# Designing an antibody Fv against the RimO TRAM domain

The target was the TRAM domain of the ribosomal protein uS12 methylthiotransferase RimO from Pseudomonas entomophila.

Target sequence: QQRIGKEIEVLIDEVEEQGSVGRSFFDAPEIDGSVFIDGDHGFKPGDKVRCRIVDADEYDMWAEPI

Starting Fv, numbered sequentially along each chain: VH: QVQLQQSGPRLVRPSQTLSLTCAISGDSVSSAFSDWSWIRQSPSRGLEWLGRTYFRSTPKNYYAVSVKSRITVNPDTSRNQFTLQLNSVTPEDTALYYCARENVSRGERRPFDYWGQGTLVTVSS VL: QSALTQPASVSGSPGQSITISCTGTSSDVPEGARISWYQQHPDKAPKVLLYDVKPSDSGVSSRFSGSKSGNTASLTISGLQAEDQADYHCSSLAKNREWVFGGGTKLTVL

Predicted starting complex, target first:
């Protein structure tokens, strides 16, 4: 809804060739889903990455590293 | 290229369990960037989404309220497939059943870009 | 009964343009939701045409276009051809995390 453009911290859970999937930290309201980050950024599972939300639906978010 | 191949019995008696399998090639059932759904189609209700299985570190499921008490969708990573079990069927469950992929791999959810061939399941005595 | 309302049928002549509507409630088409459209020929699985207002992938003709205003989305098919005769379905991810579909529209090309 009004989440696009906000900055969040993402804990990376998985890394695949097409991108990474993680979870939001702290006060991400109503988010019970995943945060998807496109592309190879060199992340590893367990990394904490600061991101900007670029898209969202009711449960998932798509983000880019800052 | 992704292909979905369905299999399973086409005739099921009332009160029994409807079981279908969807075999995947060109993608992985365990990819976090693909969610795997069952959708059915009947003349009276049109297309009806039943539920999904998806991986976020571990396998997860989400089911339509209308079938939630009777449905199970399971991935099988060793065979790269996923299954539908629908318990306690009635003739109203007679439909053409499809498996389909939800693609989330471009920074946004992409709906059902690949479908299985369909399996007409008749529930009758 | 379908969560999204589509006209049951539409018709047009070759070369004409037609529009198919798809309307839902705010819970079935939440704020910011994107409508997808599927084409289904007889005895075939549905094939995704559009997600939101964009073609889903290469191979979808530029004759198909989409628009959305509020809870109503529209699919427009320009330059109708005989092979466009098919059923057309819309769908949305509803607020309760279920995918919902329209009742379908049968397009006849006369």
């Amino acid at each position: 809804q009004q989440r696009i453009g906000k900055e969040i911290e993402v804990l990376i859970d998985e890394v695949e060739e097409q991108g990474s999937v993680g979870r939001s930290f702290f006060d991400a309201p109503e988010i019970d889903g995943s945060v998807f980050i496109d592309g190879d950024h060199g992340f590893k599972p367990g990394d904490k990455v600061r991101c900007r939300i670029v898209d969202a639906d009711e449960y998932d978010m798509w983000a880019e590293p800052i | 290229q992704v292909q979905l191949q369905q299999s399973g019995p086409r005739l099921v008696r009332p009160s029994q369990t409807l079981s279908l399998t969807c075999a995947i090639s060109g993608d992985s059932v365990s990819s976090a960037f693909s969610d795997w759904s069952w959708i059915r189609q009947s003349p009276s209700r049109g297309l009806e989404w039943l539920g999904r299985t998806y991986f976020r570190s571990t396998p997860k499921n989400y089911y339509a309220v209308s079938v939630k008490s009777r449905i199970t969708v399971n991935p099988d990573t060793s065979r790269n497939q996923f299954t539908l079990q629908l318990n306690s069927v009635t003739p109203e469950d007679t439909a053409l059943y499809y498996c389909a992929r939800e693609n989330v791999s471009r920074g946004e959810r992409r709906p059902f870009d690949y479908w299985g061939q369909g399996t007409l399941v008749t529930v009758s005595s | 009964q379908s969560a999204l309302t589509q006209p049951a049928s539409v018709s047009g002549s070759p070369g004409q343009s037609i529009t198919i509507s798809c309307t839902g409630t705010s819970s079935d088409v939440p704020e910011g939701a994107r409508i997808s459209w599927y084409q289904q020929h007889p005895d075939k699985a549905p094939k995704v045409l559009l997600y939101d207002v964009k073609p889903s992938d290469s191979g979808v003709s530029s004759r198909f276009s989409g628009s959305k205003s509020g809870n109503t989305a529209s699919l427009t098919i320009s330059g109708l051809q005989a092979e466009d005769q098919a059923d057309y379905h819309c769908s949305s991810l509803a607020k309760n995390r279920e995918w919902v579909f329209g009742g379908g529209t049968k397009l006849t090309v006369l």

All structures and binding effects described here were computed rather than measured.

## Design 1: heavy-chain E108R

Our model estimated that heavy-chain E108R, in CDR-H3, greatly boosted binding. The glutamate had made no steady target contact, and the arginine only grazed target D55 and W62. Elsewhere, heavy-chain S31 gained a hydrogen bond to target Q18, and the light-chain L93 backbone gained one to target Y59. The benefit plausibly came more from removing a negative charge near an acidic surface than from arginine itself. This design became the current lead.

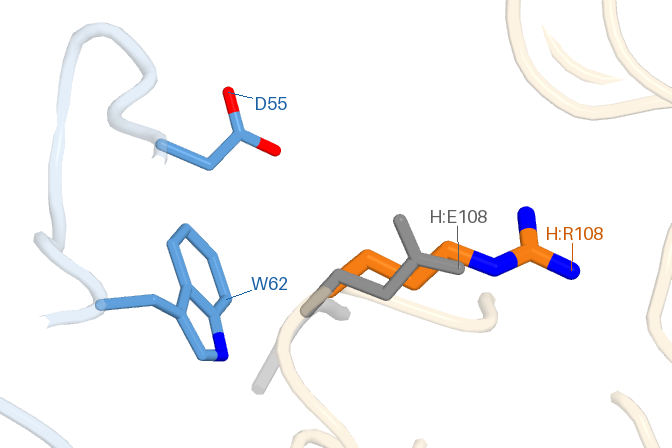
Heavy-chain E108R is shown beside target D55 and W62, with the old side chain gray, the new one orange and target residues blue. In every panel, a dashed line is a polar contact in that particular model; the description keeps to bonds found in a majority of the models.

## Design 2: heavy-chain S30Y+R108L and light-chain R34K

When heavy-chain S30Y+R108L and light-chain R34K were introduced into the current lead, predicted binding weakened sharply. In CDR-L1, lysine kept the salt bridge to target D55 but lost arginine's hydrogen bond to the target A56 backbone. Both heavy-chain positions remained peripheral, and the bond from light-chain L93 to target Y59 disappeared. New contacts elsewhere evidently did not compensate, though no single replacement could be blamed.

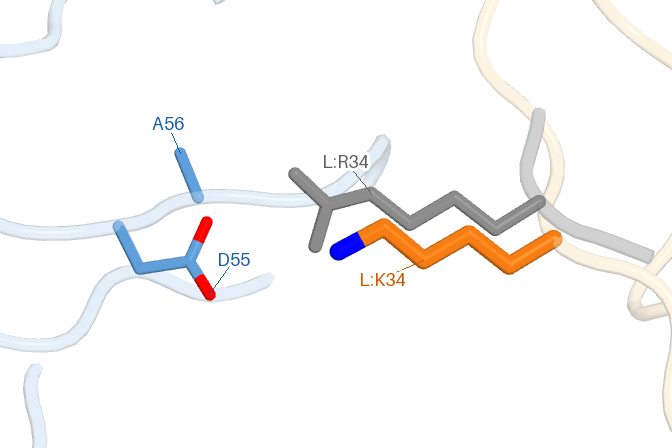
Light-chain R34K is shown with target D55 and A56.

## Design 3: heavy-chain E102D+S105L and light-chain E31D

Heavy-chain E102D+S105L with light-chain E31D was flagged for a predicted loss of affinity. Neither shortened acidic side chain changed its contacts. The CDR-H3 leucine settled against target Q18, while heavy-chain S31 and F33 lost their contacts with that residue. It may have displaced more useful partners, although its effect was not isolated.

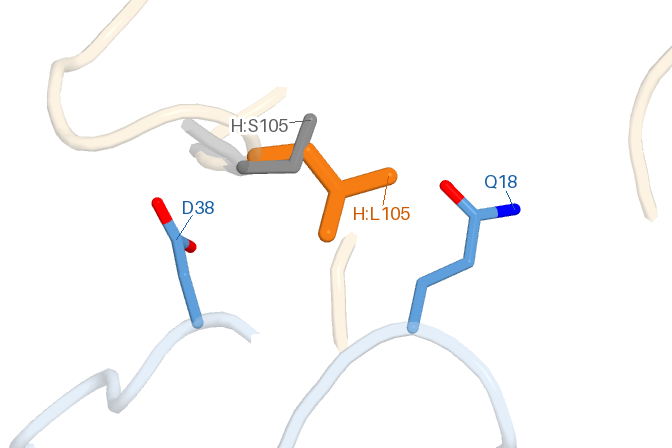
Heavy-chain S105L is shown with target Q18 and D38.

## Design 4: heavy-chain F33N

Heavy-chain F33N was predicted to underperform the current lead by a wide margin. This CDR-H1 phenylalanine had rested against target E16, Q18, G19, S20, V21 and F36. With asparagine, the complex could not be modelled reliably. A small polar amide probably could not replace the ring's broad nonpolar surface.

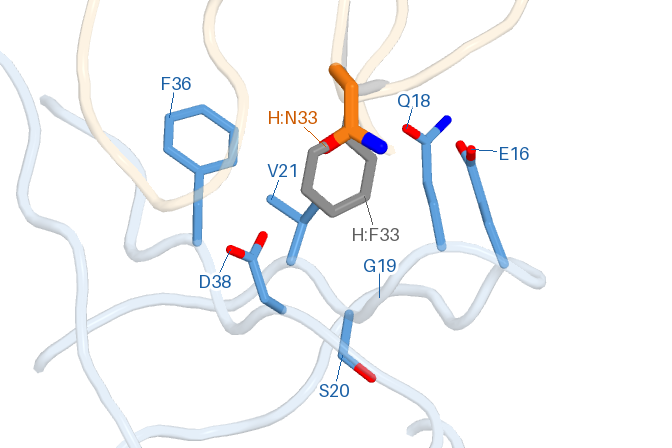
Heavy-chain F33N is laid onto the earlier pose, near target Q18, V21 and F36.

## Design 5: light-chain E31H+Y51N+R97L

Our model estimated that light-chain E31H+Y51N+R97L greatly diminished binding. In CDR-L3, leucine still lay against target Y59 but gave up arginine's packing and hydrogen bonding with target D32. The histidine only skimmed the target, and the framework asparagine lost tyrosine's faint contact with target D57. Removing a long, positive side chain beside an acidic loop was one possible cause.

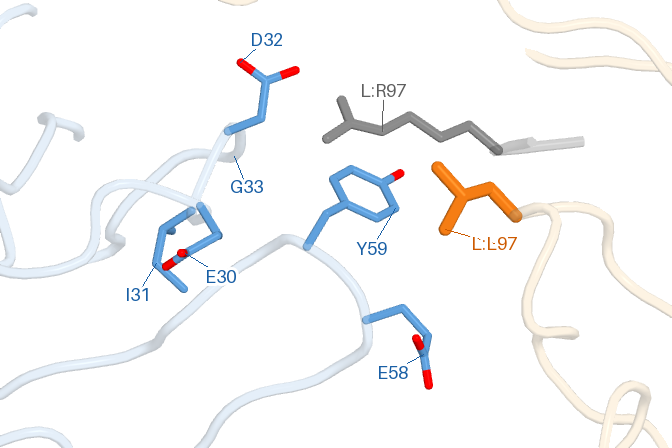
Light-chain R97L is shown with target residues including D32 and Y59.

## Design 6: heavy-chain R106G

Introducing heavy-chain R106G left predicted binding essentially unchanged. This CDR-H3 residue hydrogen-bonded to target D38 through its backbone, and glycine did the same, suggesting that the side chain contributed little. The current lead kept its arginine.

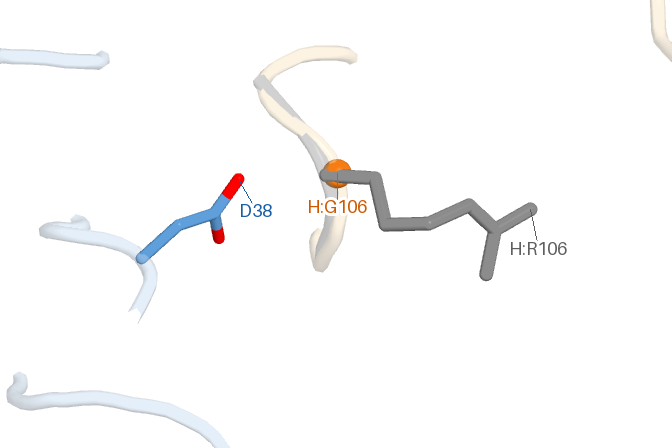
Heavy-chain R106G is shown with target D38.

## Design 7: heavy-chain F55Y+S57R and light-chain N96G

Heavy-chain F55Y+S57R with light-chain N96G was flagged for a predicted gain in affinity. In CDR-H2, heavy-chain R57 retained the backbone hydrogen bond to target E14 and added packing against target D13 and E14, an acidic pair suited to arginine. Heavy-chain Y55, like the phenylalanine, only brushed target E14.

In CDR-L3, the backbones of light-chain G96 and R97 bonded to target Y59 as light-chain L93 lost its bond, and light-chain R97 gained a salt bridge to target D60. Glycine's flexibility may have let the loop resettle, but the credit belonged to the set. All three replacements were carried forward in the current lead.

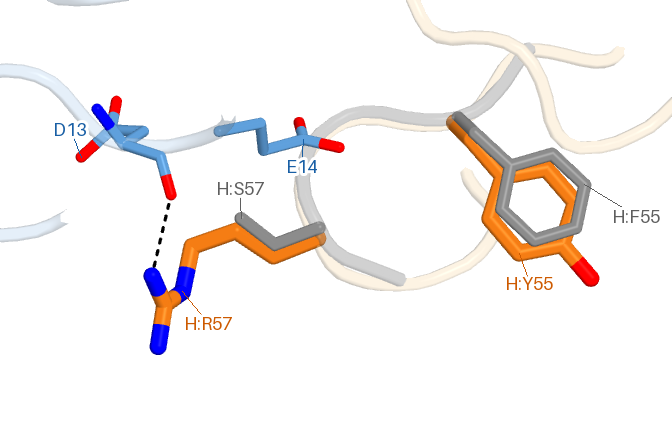
Heavy-chain F55Y+S57R is shown with target D13 and E14.

## Design 8: heavy-chain R57I and light-chain R34Y+A94D

Heavy-chain R57I with light-chain R34Y+A94D fell short of the current lead in predicted binding. The isoleucine and aspartate preserved their predecessors' contacts, but the uncharged tyrosine lost the salt bridge to target D55. The bonds around target Y59 also shifted. Either the broken bridge or the more negative overall charge could have hurt against this acidic surface.

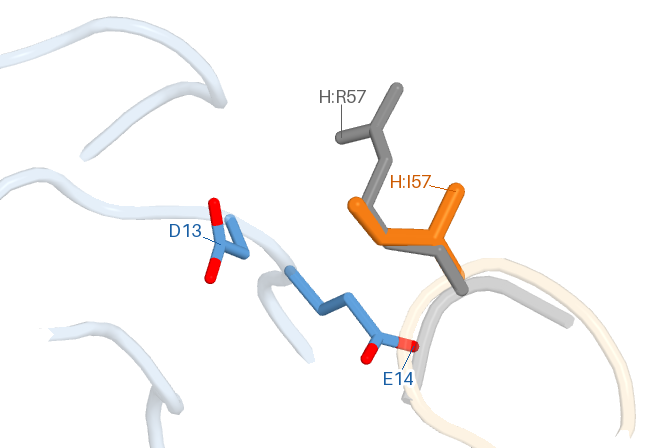
Heavy-chain R57I is shown with target D13 and E14.

## Design 9: heavy-chain S105R

Our model estimated that heavy-chain S105R diminished binding. Like serine, arginine made only glancing contact with target Q18 and D38, but heavy-chain S31 lost its hydrogen bond to target Q18. The same bond had vanished with leucine in design 3, suggesting that bulk here disturbed the neighboring contacts.

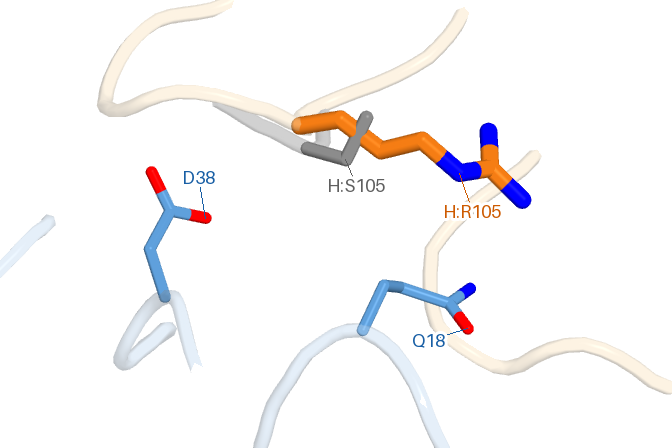
Heavy-chain S105R is shown with target Q18 and D38.

## Design 10: heavy-chain A32Y+R56K and light-chain G96M

When heavy-chain A32Y+R56K and light-chain G96M were introduced, predicted binding fell steeply. The CDR-H1 tyrosine traded alanine's contact with target V21 for target E14, where heavy-chain R57 lost its packing. The CDR-H2 lysine bonded to the target D32 backbone, abandoning arginine's hydrogen bond to target S34 and its packing against target F36. The methionine kept the backbone bond to target Y59. Poorer coverage of the nonpolar patch was a plausible cause, though the replacements were not separated.

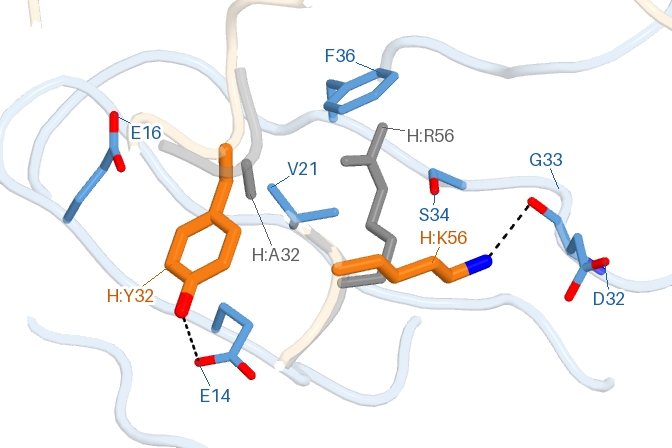
Heavy-chain A32Y+R56K is shown with target residues including E14, V21, D32, S34 and F36.

## Design 11: heavy-chain F33G

Heavy-chain F33G was flagged for a large predicted loss of affinity. Glycine removed the ring that had covered target V21, F36 and their neighbors, and again no dependable binding orientation emerged. Together with the asparagine result, this suggested that the phenylalanine anchored the interface.

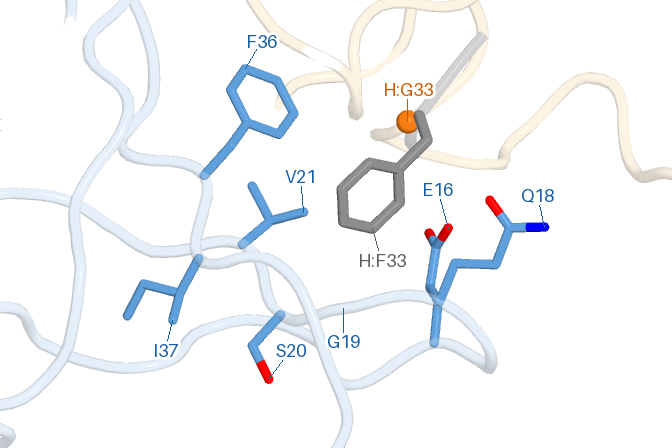
Heavy-chain F33G is laid onto the earlier pose, near target Q18, V21 and F36.

## Design 12: heavy-chain R109S

Set against the current lead, heavy-chain R109S was predicted to bind less well. This CDR-H3 arginine had formed salt bridges with target D57 and D60 while lying against target W62. Serine, short and neutral, held no lasting contact. Several contacts elsewhere also lapsed, and new packing between heavy-chain R108 and target D55 apparently did not make up the difference.

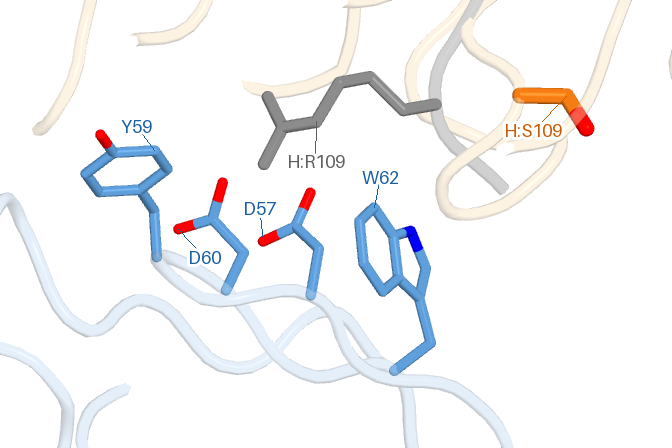
Heavy-chain R109S is shown with target D57, Y59, D60 and W62.

## Design 13: heavy-chain R109K and light-chain Y51R+R97M

Our model estimated that heavy-chain R109K with light-chain Y51R+R97M severely diminished binding. Despite its charge, lysine kept none of arginine's contacts, and the new framework arginine found no steady partner. Methionine lay along target D57, E58 and Y59 but lost the salt bridge to target D60, which heavy-chain R56 now engaged as CDR-H2 contacts rearranged. Positive charge alone seemed insufficient without the appropriate geometry.

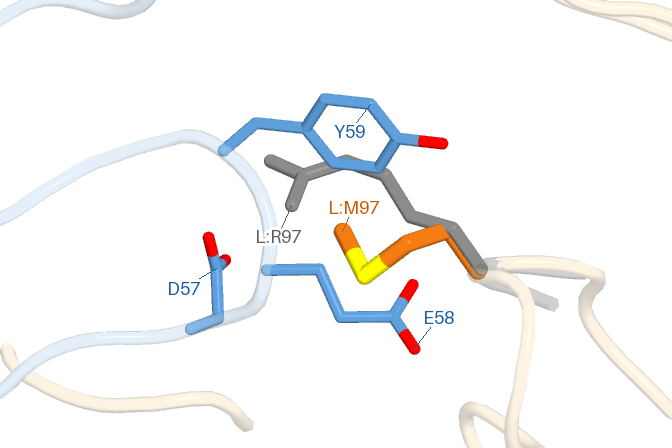
Light-chain R97M is shown with target D57, E58 and Y59, with the old binder laid onto the new pose.

## Design 14: light-chain R97I

With light-chain R97I introduced into the current lead, predicted binding weakened. Isoleucine still packed against target Y59 but lost the backbone hydrogen bond to it and the salt bridge to target D60. Nonpolar contact alone appeared inadequate here, consistent with the earlier designs containing leucine or methionine at this position.

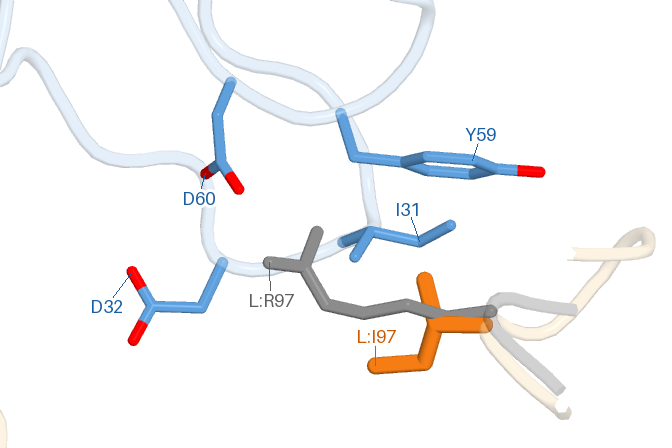
Light-chain R97I is shown with target I31, D32, Y59 and D60.

## Design 15: heavy-chain R108H

Heavy-chain R108H was flagged as making little difference to predicted affinity. Arginine had only grazed target W62, and histidine lightly touched target D55 and W62. Because histidine is mostly neutral, this supported the idea that removing glutamate had mattered more than adding positive charge. The current lead was retained.

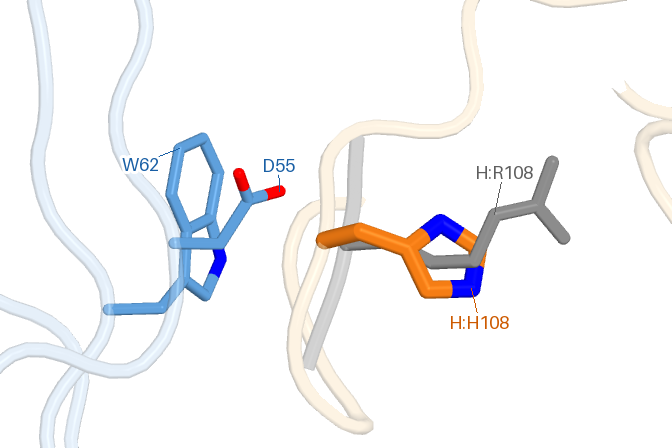
Heavy-chain R108H is shown with target D55 and W62.

## Design 16: heavy-chain V104H

Heavy-chain V104H, in CDR-H3, was predicted to outperform the current lead. Histidine kept the packing against target F36 and the backbone hydrogen bond to target W62, but lost valine's packing against that tryptophan. Packing also lapsed between heavy-chain F33 and target E16, and between light-chain P30 and target E58. The contacts therefore did not explain the gain. This design became the current lead.

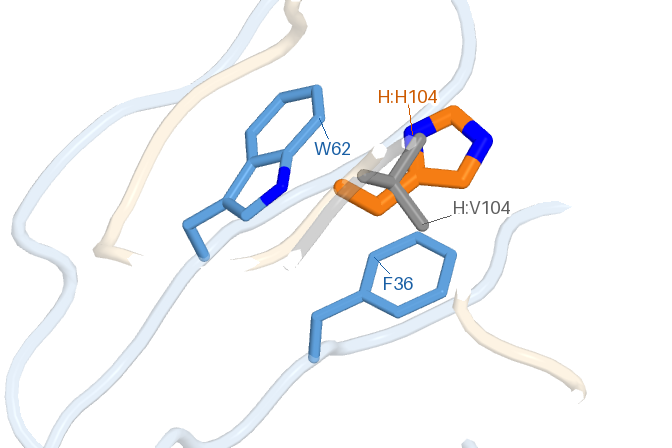
Heavy-chain V104H is shown with target F36 and W62.

## Design 17: heavy-chain R108T

Our model estimated that heavy-chain R108T did not appreciably change binding. Where arginine had made only faint contact, threonine hydrogen-bonded to target D55 and, through its backbone, to target W62. Such bonds replace bonds to water, which may explain the lack of net benefit. The replacement was not carried forward.

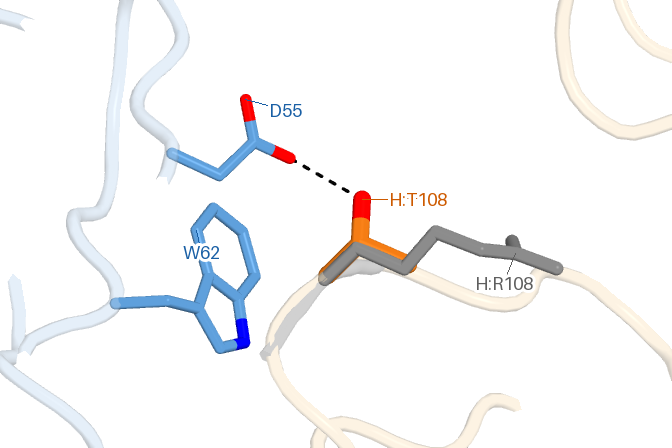
Heavy-chain R108T is shown with target D55 and W62.

## The final design

Design 16 was the best overall, with predicted binding far better than that of the starting Fv. It carried heavy-chain F55Y+S57R+V104H+E108R and light-chain N96G.

Final sequence: VH: QVQLQQSGPRLVRPSQTLSLTCAISGDSVSSAFSDWSWIRQSPSRGLEWLGRTYYRRTPKNYYAVSVKSRITVNPDTSRNQFTLQLNSVTPEDTALYYCARENHSRGRRRPFDYWGQGTLVTVSS VL: QSALTQPASVSGSPGQSITISCTGTSSDVPEGARISWYQQHPDKAPKVLLYDVKPSDSGVSSRFSGSKSGNTASLTISGLQAEDQADYHCSSLAKGREWVFGGGTKLTVL

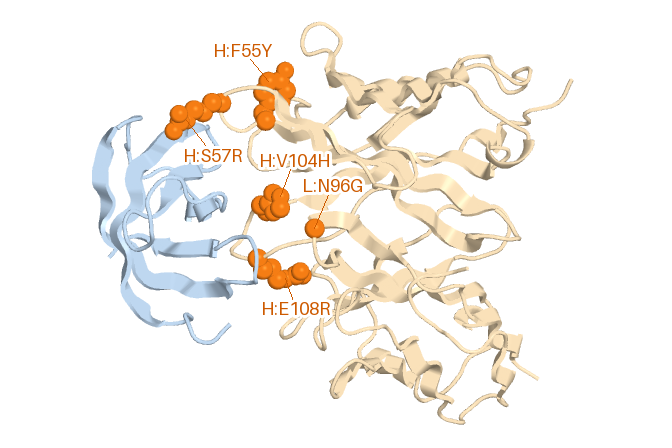
The final complex is shown with the target pale blue, the binder pale orange and the side chains that differ from the start as orange spheres.

## What this target wanted from a binder

The predictions favored an aromatic anchor, heavy-chain F33, over target V21 and F36. Around it, they favored histidine at heavy-chain 104 and, less certainly, the small heavy-chain A32 and the long heavy-chain R56.

They also favored arginines placed against the target's acidic residues: heavy-chain R109 at target D57 and D60, and light-chain R97 at target D60 beside target Y59. Light-chain R34 at target D55, heavy-chain R57 at target D13 and E14, and the flexible light-chain G96 were supported only by combined replacements. Heavy-chain 106 tolerated glycine, and heavy-chain 108 accepted arginine, histidine or threonine about equally.

The predictions argued against glutamate at heavy-chain 108, bulky residues at heavy-chain 105, removal of the heavy-chain F33 ring, and exchanging the salt-bridging arginines for uncharged side chains. Even lysine appeared an unreliable stand-in for those arginines.